Researcher: The target is the probable endolytic peptidoglycan transglycosylase RlpA from Cytophagaceae: MKQIKHVFLLGLLAFTSLHAQTQQGLGTFYHVRHWGHKTTSGEPYHPFVFSAAHRTLPFGTWVEVEFPKTGKKTIVRVNDRGPFLRGGVIDVSKVAAQELGLVSYGISKVKVRPLSQVELTDSLQTFLLKRDSLAKAEHPTPIRKKSSKKKKAKKRKAKKRKKR

The starting antibody Fv, numbered sequentially along each chain, is: VH: EVKLVESGGGLVQPGGSLKLSCATSGFTFSSTFMYWVRQNSEKRLEWVAFISNKGDLTFYADIVKGRFTISRDNAKNTLYLQMSRLKSEDTAMYYCTRDFDGQDTGFGFYPGFLDWGQGTLVTVSA VL: DIQMTQTTSSLSASLGDRVTISCRASQDGEGYLNWYQQKPDGTVKLLIFYAKELQSGVPSRFSGSGSGTDYSLTISNLEQEDIATYFCQQTGLDSSTFGGGTKLEIL

Predicted structure:
């Protein structure tokens, strides 16, 4: 039987987030033109899925992003590389930027913190994955007339920009 | 039609102050990143300053940091540059520039000087 | 900061020629490179962004190429209106640097 440890997780999260693992820097979000293009992990970008690009964190890492100007937080999963903009620490999906209140700013300073093993209970991971699965079902990726050369060129360009 | 019109340039003595303005129209100013860029008498272009949509993020070239202040008034669609402790090397044509439209940009985004004004001349001379 | 070098400060060519202007970066800027045209009257216009992307309204005789540290602007079928100075730029929000420019004259 899965145990939910949200009370314990909150206490530990507050302690660890204040002292050890928070990265600060510029945060922004993906342009809508990237919808359906493969990220560096091979997963297609989806604007309604809570995902992110990070230079070094392993793919599949869940991170908390905080936007201090609004006081809002969100949890996103790293599935891409980047940003390559100097001073950039994270690019989030459109829905994550909306939840943060980041969209009207375009770019601003954010705090990025990987969730600890204690915080990432089975219950929390199941919830996060279900949220994203439901978003994909609600907002299916648009079907476009295929051009294998254009698709391949766009993927290579996006991969080069993000792989760094 | 996008318009960027700089004003406020002139002759000033070293150590003096000057405030430049840039009146804008033809685009959504409040969703657009803005810049000042200058060109000296040797025709060298130098980026001077950046300001974000809401003005909450600013960056300056090292040579002007602490002396220049970029600001914006989104209700008036106007960009400003307050210059203080001016030096002879600040003599240049000052251009107001805008980035690509940031309204829908999640960038992965690519900064650039998309549109430029005609410039306003600042001369710092004794 | 990434230094941008345009070693050719002045270039002469004839109408109809194909002209290539070079730009070198001191380190790889990940394709964050633009080209600008400055007409003799001082008017500045973006031509190329992201090294190779043609800005809207720019004639197709202009093209950009290169990657890493070496970049080029090519003008095919040179026209009178192409008399200008051409600048490359490493673009960014908190650091941006221009090359010294290449003045193009038509014989």

Modeller: All structures and outcomes here come from computed predictions, not measurements.

Researcher: Say we engineer heavy Q103->E, T105->Q and F109->P into the binder. Is the prediction a gain, a loss or no real change in binding?

Modeller: A predicted gain, and this becomes the reference. Heavy F109 rests on target L85, whereas the proline, in a shifted pose, meets target Y30 and H34. Heavy E103 gains a backbone hydrogen bond to target K94, while heavy 105 still only grazes target F29. No single mutation can take the credit.

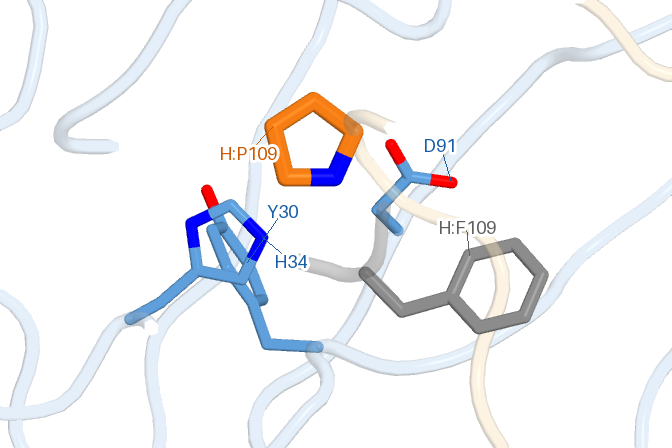
Heavy F109->P near target Y30, H34 and D91, with the old side chain gray and overlaid on the new pose, the new one orange and target residues blue. Here and below, any dashes link polar atoms that lie close in one sampled model; the text follows the consensus of the predictions, so the two can differ.

Researcher: Heavy K54->N, G106->V and P109->S would impair predicted recognition. True?

Modeller: True, so the reference stays. The pose moves, and heavy 54 gives up its packing against target S104 and Y105. The valine only brushes target H31 and R33, and heavy 109 trades packing on target Y30 and H34 for a hydrogen bond to target D91. The lost packing may outweigh that bond.

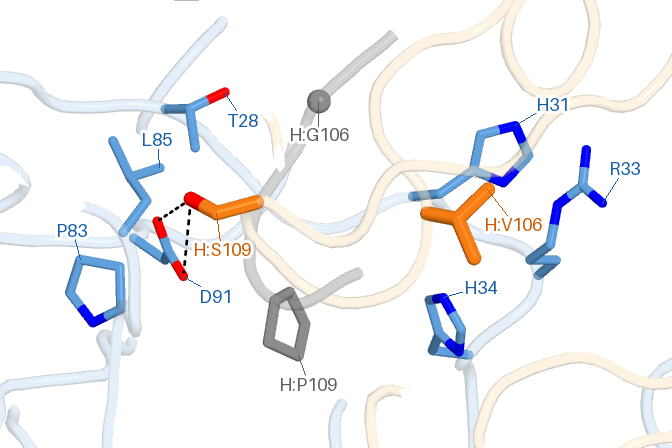
Heavy P109->S and G106->V among target H31, R33, H34 and D91.

Researcher: Does heavy G106->Y leave predicted binding unchanged?

Modeller: No, it goes down. The glycine lies lightly against target F29 and H31, while the tyrosine just reaches target D91. The binder shifts, separating heavy F100 from target H31 and R33, and light F49 from target R33. The loop probably accommodates a bulky residue poorly here.

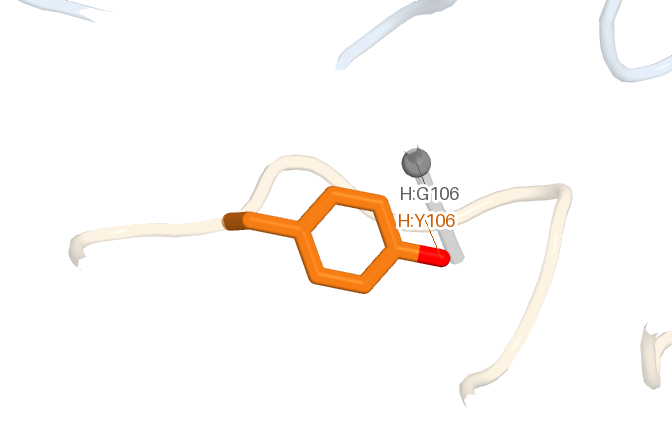
Heavy G106->Y, with the old binder overlaid on the new pose.

Researcher: Is the light D94->S variant expected to bind more tightly or more loosely than the reference?

Modeller: More loosely, as modelled. Serine keeps the hydrogen bond to the backbone of target R86, but loses the salt bridge to its side chain and the packing against target L85. The negative charge likely matters.

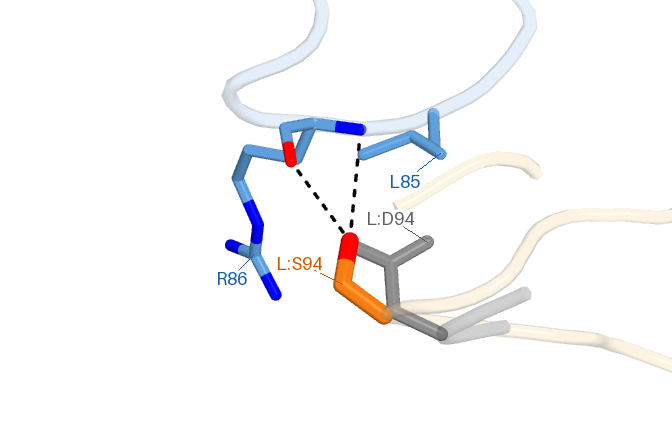
Light D94->S beside target L85 and R86.

Researcher: Suppose we introduce light Y32->K. Gain, loss or no real change?

Modeller: A predicted loss. Both residues lie against target F84, but an aromatic ring may suit that phenylalanine better than a flexible, charged chain. Heavy K54 also loses its packing on target S104.

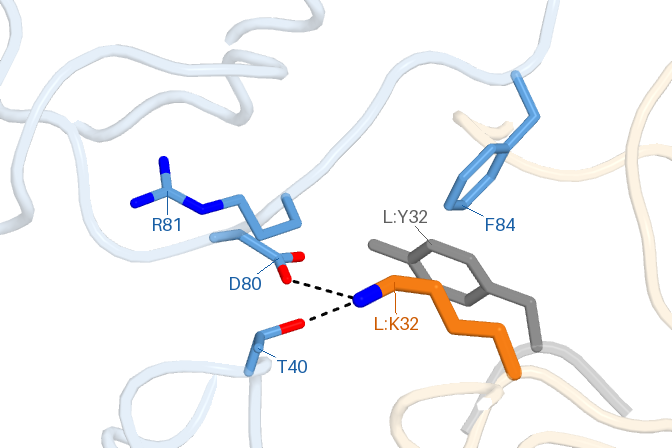
Light Y32->K near target T40, D80, R81 and F84, with the old binder overlaid on the new pose.

Researcher: Heavy N53->G would impair recognition. True?

Modeller: True, predicted recognition is greatly impaired. The asparagine hydrogen-bonds to the backbone of target S104 and rests against target Y105. With glycine, the binder cannot be placed reliably, so its new contacts are unknown. The asparagine plausibly anchors CDR-H2.

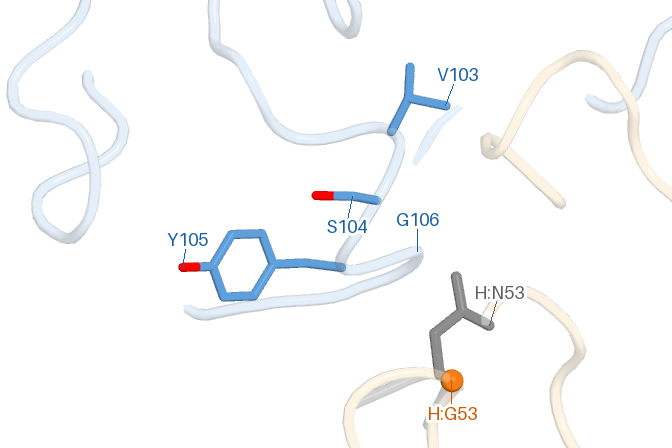
Heavy N53->G near target S104 and Y105, with the variant overlaid on the earlier pose.

Researcher: Does light E30->R leave binding unchanged?

Modeller: No, predicted binding goes up, and this is the new reference. Both side chains sit against target F84 from CDR-L1, and elsewhere heavy K54 stops packing on target S104. The charge reverses, but the contacts do not explain the gain.

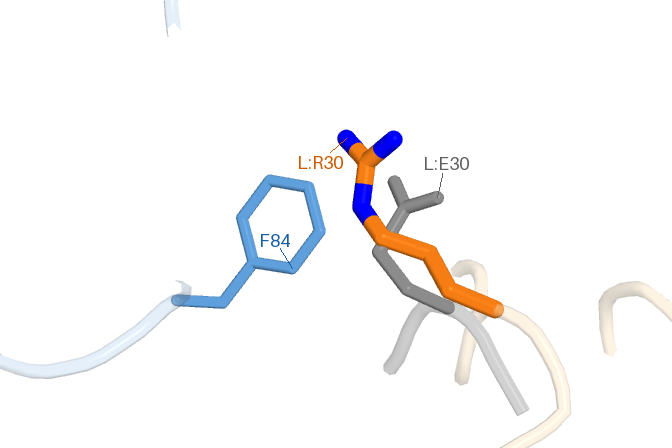
Light E30->R beside target F84.

Researcher: With heavy G102->V, heavy Q105->G and light E53->D, is modelled binding tighter or looser?

Modeller: Neither; it is about the same, so the reference stays. The valine adds packing on target S104 and G106, and light D53 keeps the hydrogen bond to target H37 while adding a salt bridge to target R144. But the pose shifts, and the backbone hydrogen bonds from heavy 105 to target V32 and heavy F107 to target H31 disappear. Gains and losses may cancel.

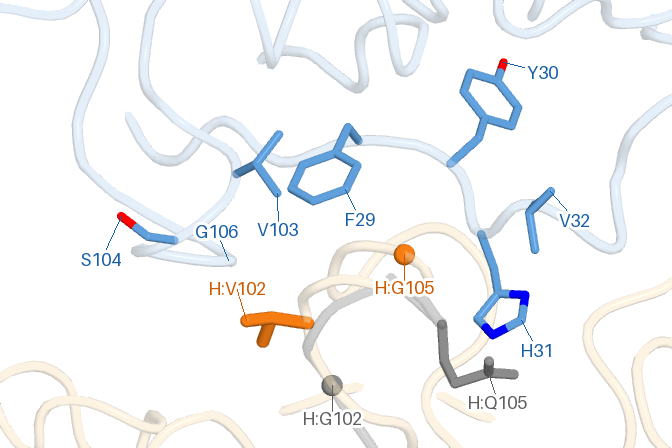
Heavy Q105->G and G102->V near target H31, V32, S104 and G106.

Researcher: Say we make light K52->D. Gain, loss or no real change?

Modeller: A predicted loss. This CDR-L2 lysine only skims target K146, and aspartate finds no lasting partner. The cost may be indirect, since heavy P109 leaves target L85 and heavy Y110 loses its hydrogen bond to the backbone of target F84.

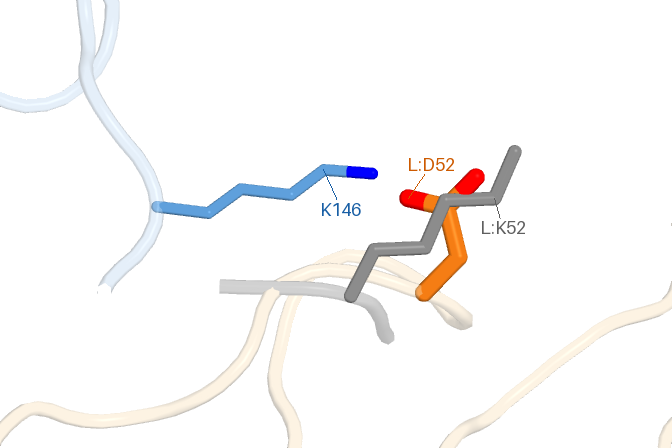
Light K52->D near target K146.

Researcher: Heavy Y110->T would impair recognition. True?

Modeller: True, and the predicted drop is large. Threonine loses the hydrogen bond to the backbone of target F84, probably because it is too short, and merely grazes target H34. Heavy Q105 and F107 also lose their backbone pairing with the target, and new packing nearby does not compensate.

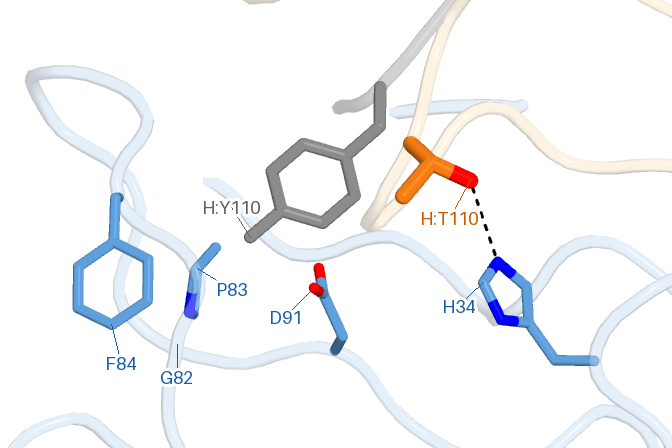
Heavy Y110->T among target H34, P83, F84 and D91.

Researcher: On the current reference, does heavy G106->Y leave binding unchanged?

Modeller: No, predicted binding falls sharply. Tyrosine packs against target F29, which glycine only brushes, and heavy D104 gains a salt bridge to target K94. Yet the pose moves, and the flanking heavy Q105 and F107 lose their backbone bonds to target V32 and H31. The added bulk seems to cost the loop its fit.

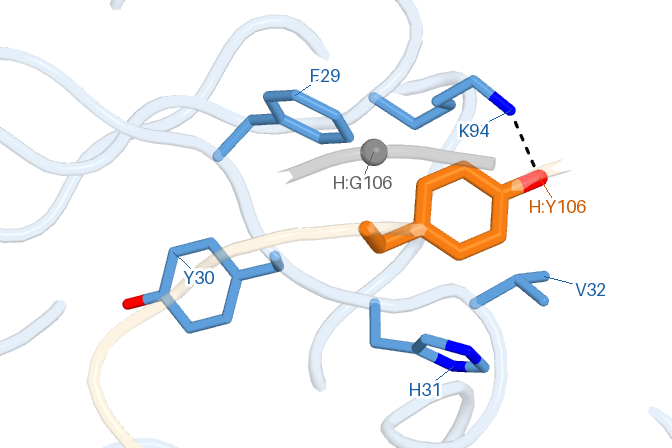
Heavy G106->Y near target F29, H31, V32 and K94.

Researcher: Do heavy K54->H, heavy Q105->G and light K52->D together tighten or loosen predicted binding?

Modeller: They loosen it greatly. The histidine keeps the packing on target Y105 and adds a hydrogen bond to the backbone of target S104, while light D52 forms a salt bridge with target R144. However, heavy 105 loses its hold on target H31 and V32, and heavy F107 its hold on target F29, H31 and G106. Those losses may dominate, though this trial isolates no mutation.

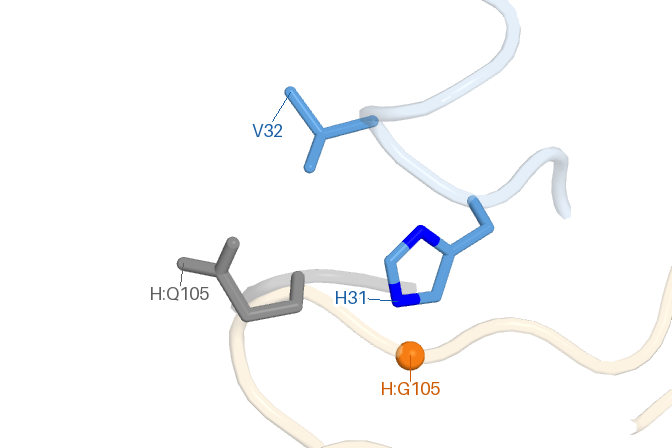
Heavy Q105->G beside target H31 and V32.

Researcher: Say we combine heavy D104->E, heavy Q105->G and light E53->D. Gain, loss or no real change?

Modeller: A predicted loss. Heavy 104 swaps a faint contact with target K94 for one with target V32, and heavy 105 again loses its packing and backbone bond. Light 53 exchanges its hydrogen bond to target H37 for a salt bridge to target R144. Heavy F59 and P109 also leave target L85, and heavy Y110 loses its bond to target F84, so the cost may be spread widely.

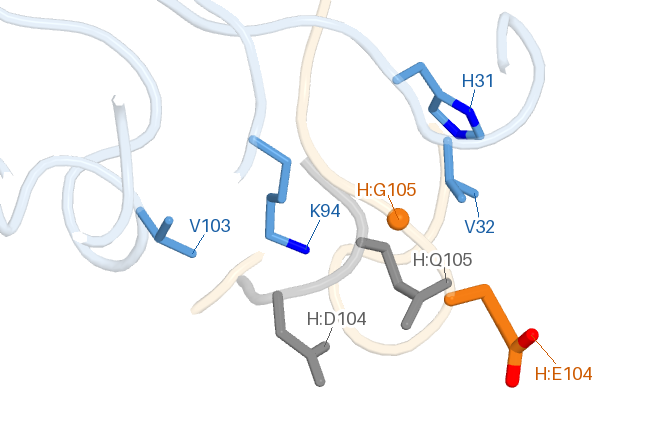
Heavy Q105->G and D104->E near target H31, V32, K94 and V103.

Researcher: Heavy D104->E, Q105->G and G106->Y would impair recognition. True?

Modeller: True, according to the prediction. In a shifted pose, the glutamate gains a hydrogen bond to target H31, but heavy 105 and 106 make only glancing contacts. Heavy F107 loses its packing on target F29 and G106 and its backbone bond to target H31. The new bond appears a poor substitute for the loop's earlier fit.

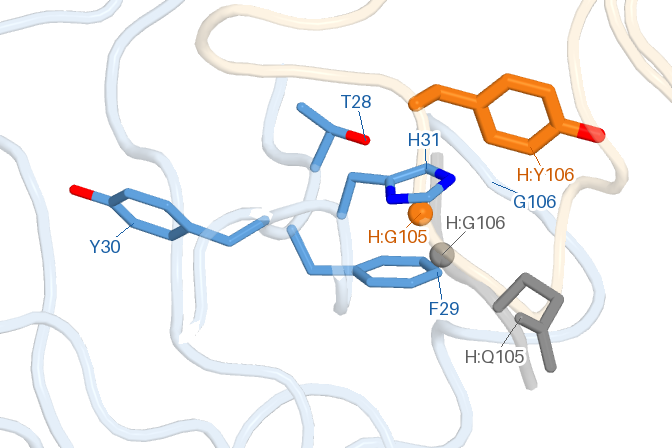
Heavy G106->Y and Q105->G near target T28, F29, Y30 and H31, with the old binder overlaid on the new pose.

Researcher: Does heavy G102->V alone leave binding unchanged?

Modeller: No, predicted binding goes down. Glycine has no stable contact, and valine reaches target G106. But heavy F59, F100 and F107 lose their packing on target L85, R33 and F29 respectively, suggesting that the branched side chain disturbs more than it adds.

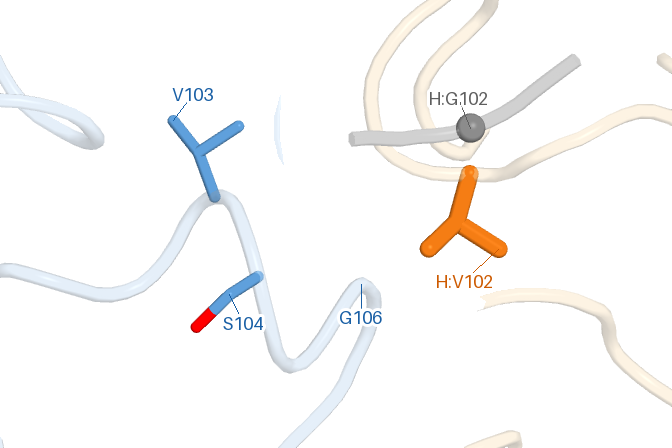
Heavy G102->V near target V103, S104 and G106.

Researcher: Which design is best overall?

Modeller: The one carrying heavy Q103->E, T105->Q and F109->P with light E30->R. Its predicted binding is far better than the starting design's, with moderate confidence in the interface. Its sequence is: VH: EVKLVESGGGLVQPGGSLKLSCATSGFTFSSTFMYWVRQNSEKRLEWVAFISNKGDLTFYADIVKGRFTISRDNAKNTLYLQMSRLKSEDTAMYYCTRDFDGEDQGFGPYPGFLDWGQGTLVTVSA VL: DIQMTQTTSSLSASLGDRVTISCRASQDGRGYLNWYQQKPDGTVKLLIFYAKELQSGVPSRFSGSGSGTDYSLTISNLEQEDIATYFCQQTGLDSSTFGGGTKLEIL

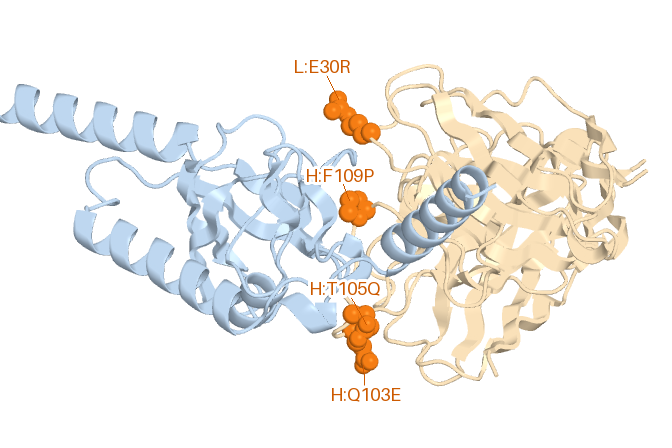
The final complex, with the target pale blue, the binder pale orange and the mutated side chains as orange spheres.

Researcher: What does this target want from a binder?

Modeller: The predictions favor a CDR-H3 that pairs backbone to backbone with target H31 and V32 through heavy F107 and Q105, with glycine kept at heavy 102 and 106. Proline at heavy 109 packs on target L85 and D91, though its benefit, like that of heavy E103 and Q105, is seen only in combination.

Around target F84, they favor tyrosine at heavy 110 for a hydrogen bond, an aromatic ring at light 32, and arginine over glutamate at light 30. They also favor an acidic residue at light 94 facing target R86, and asparagine at heavy 53 against the backbone of target S104.

They disfavor trimming heavy N53 or Y110, enlarging those two glycines, or placing aspartate at light 52. New contacts, even salt bridges, bring no predicted gain in trials where the CDR-H3 backbone pairing is lost.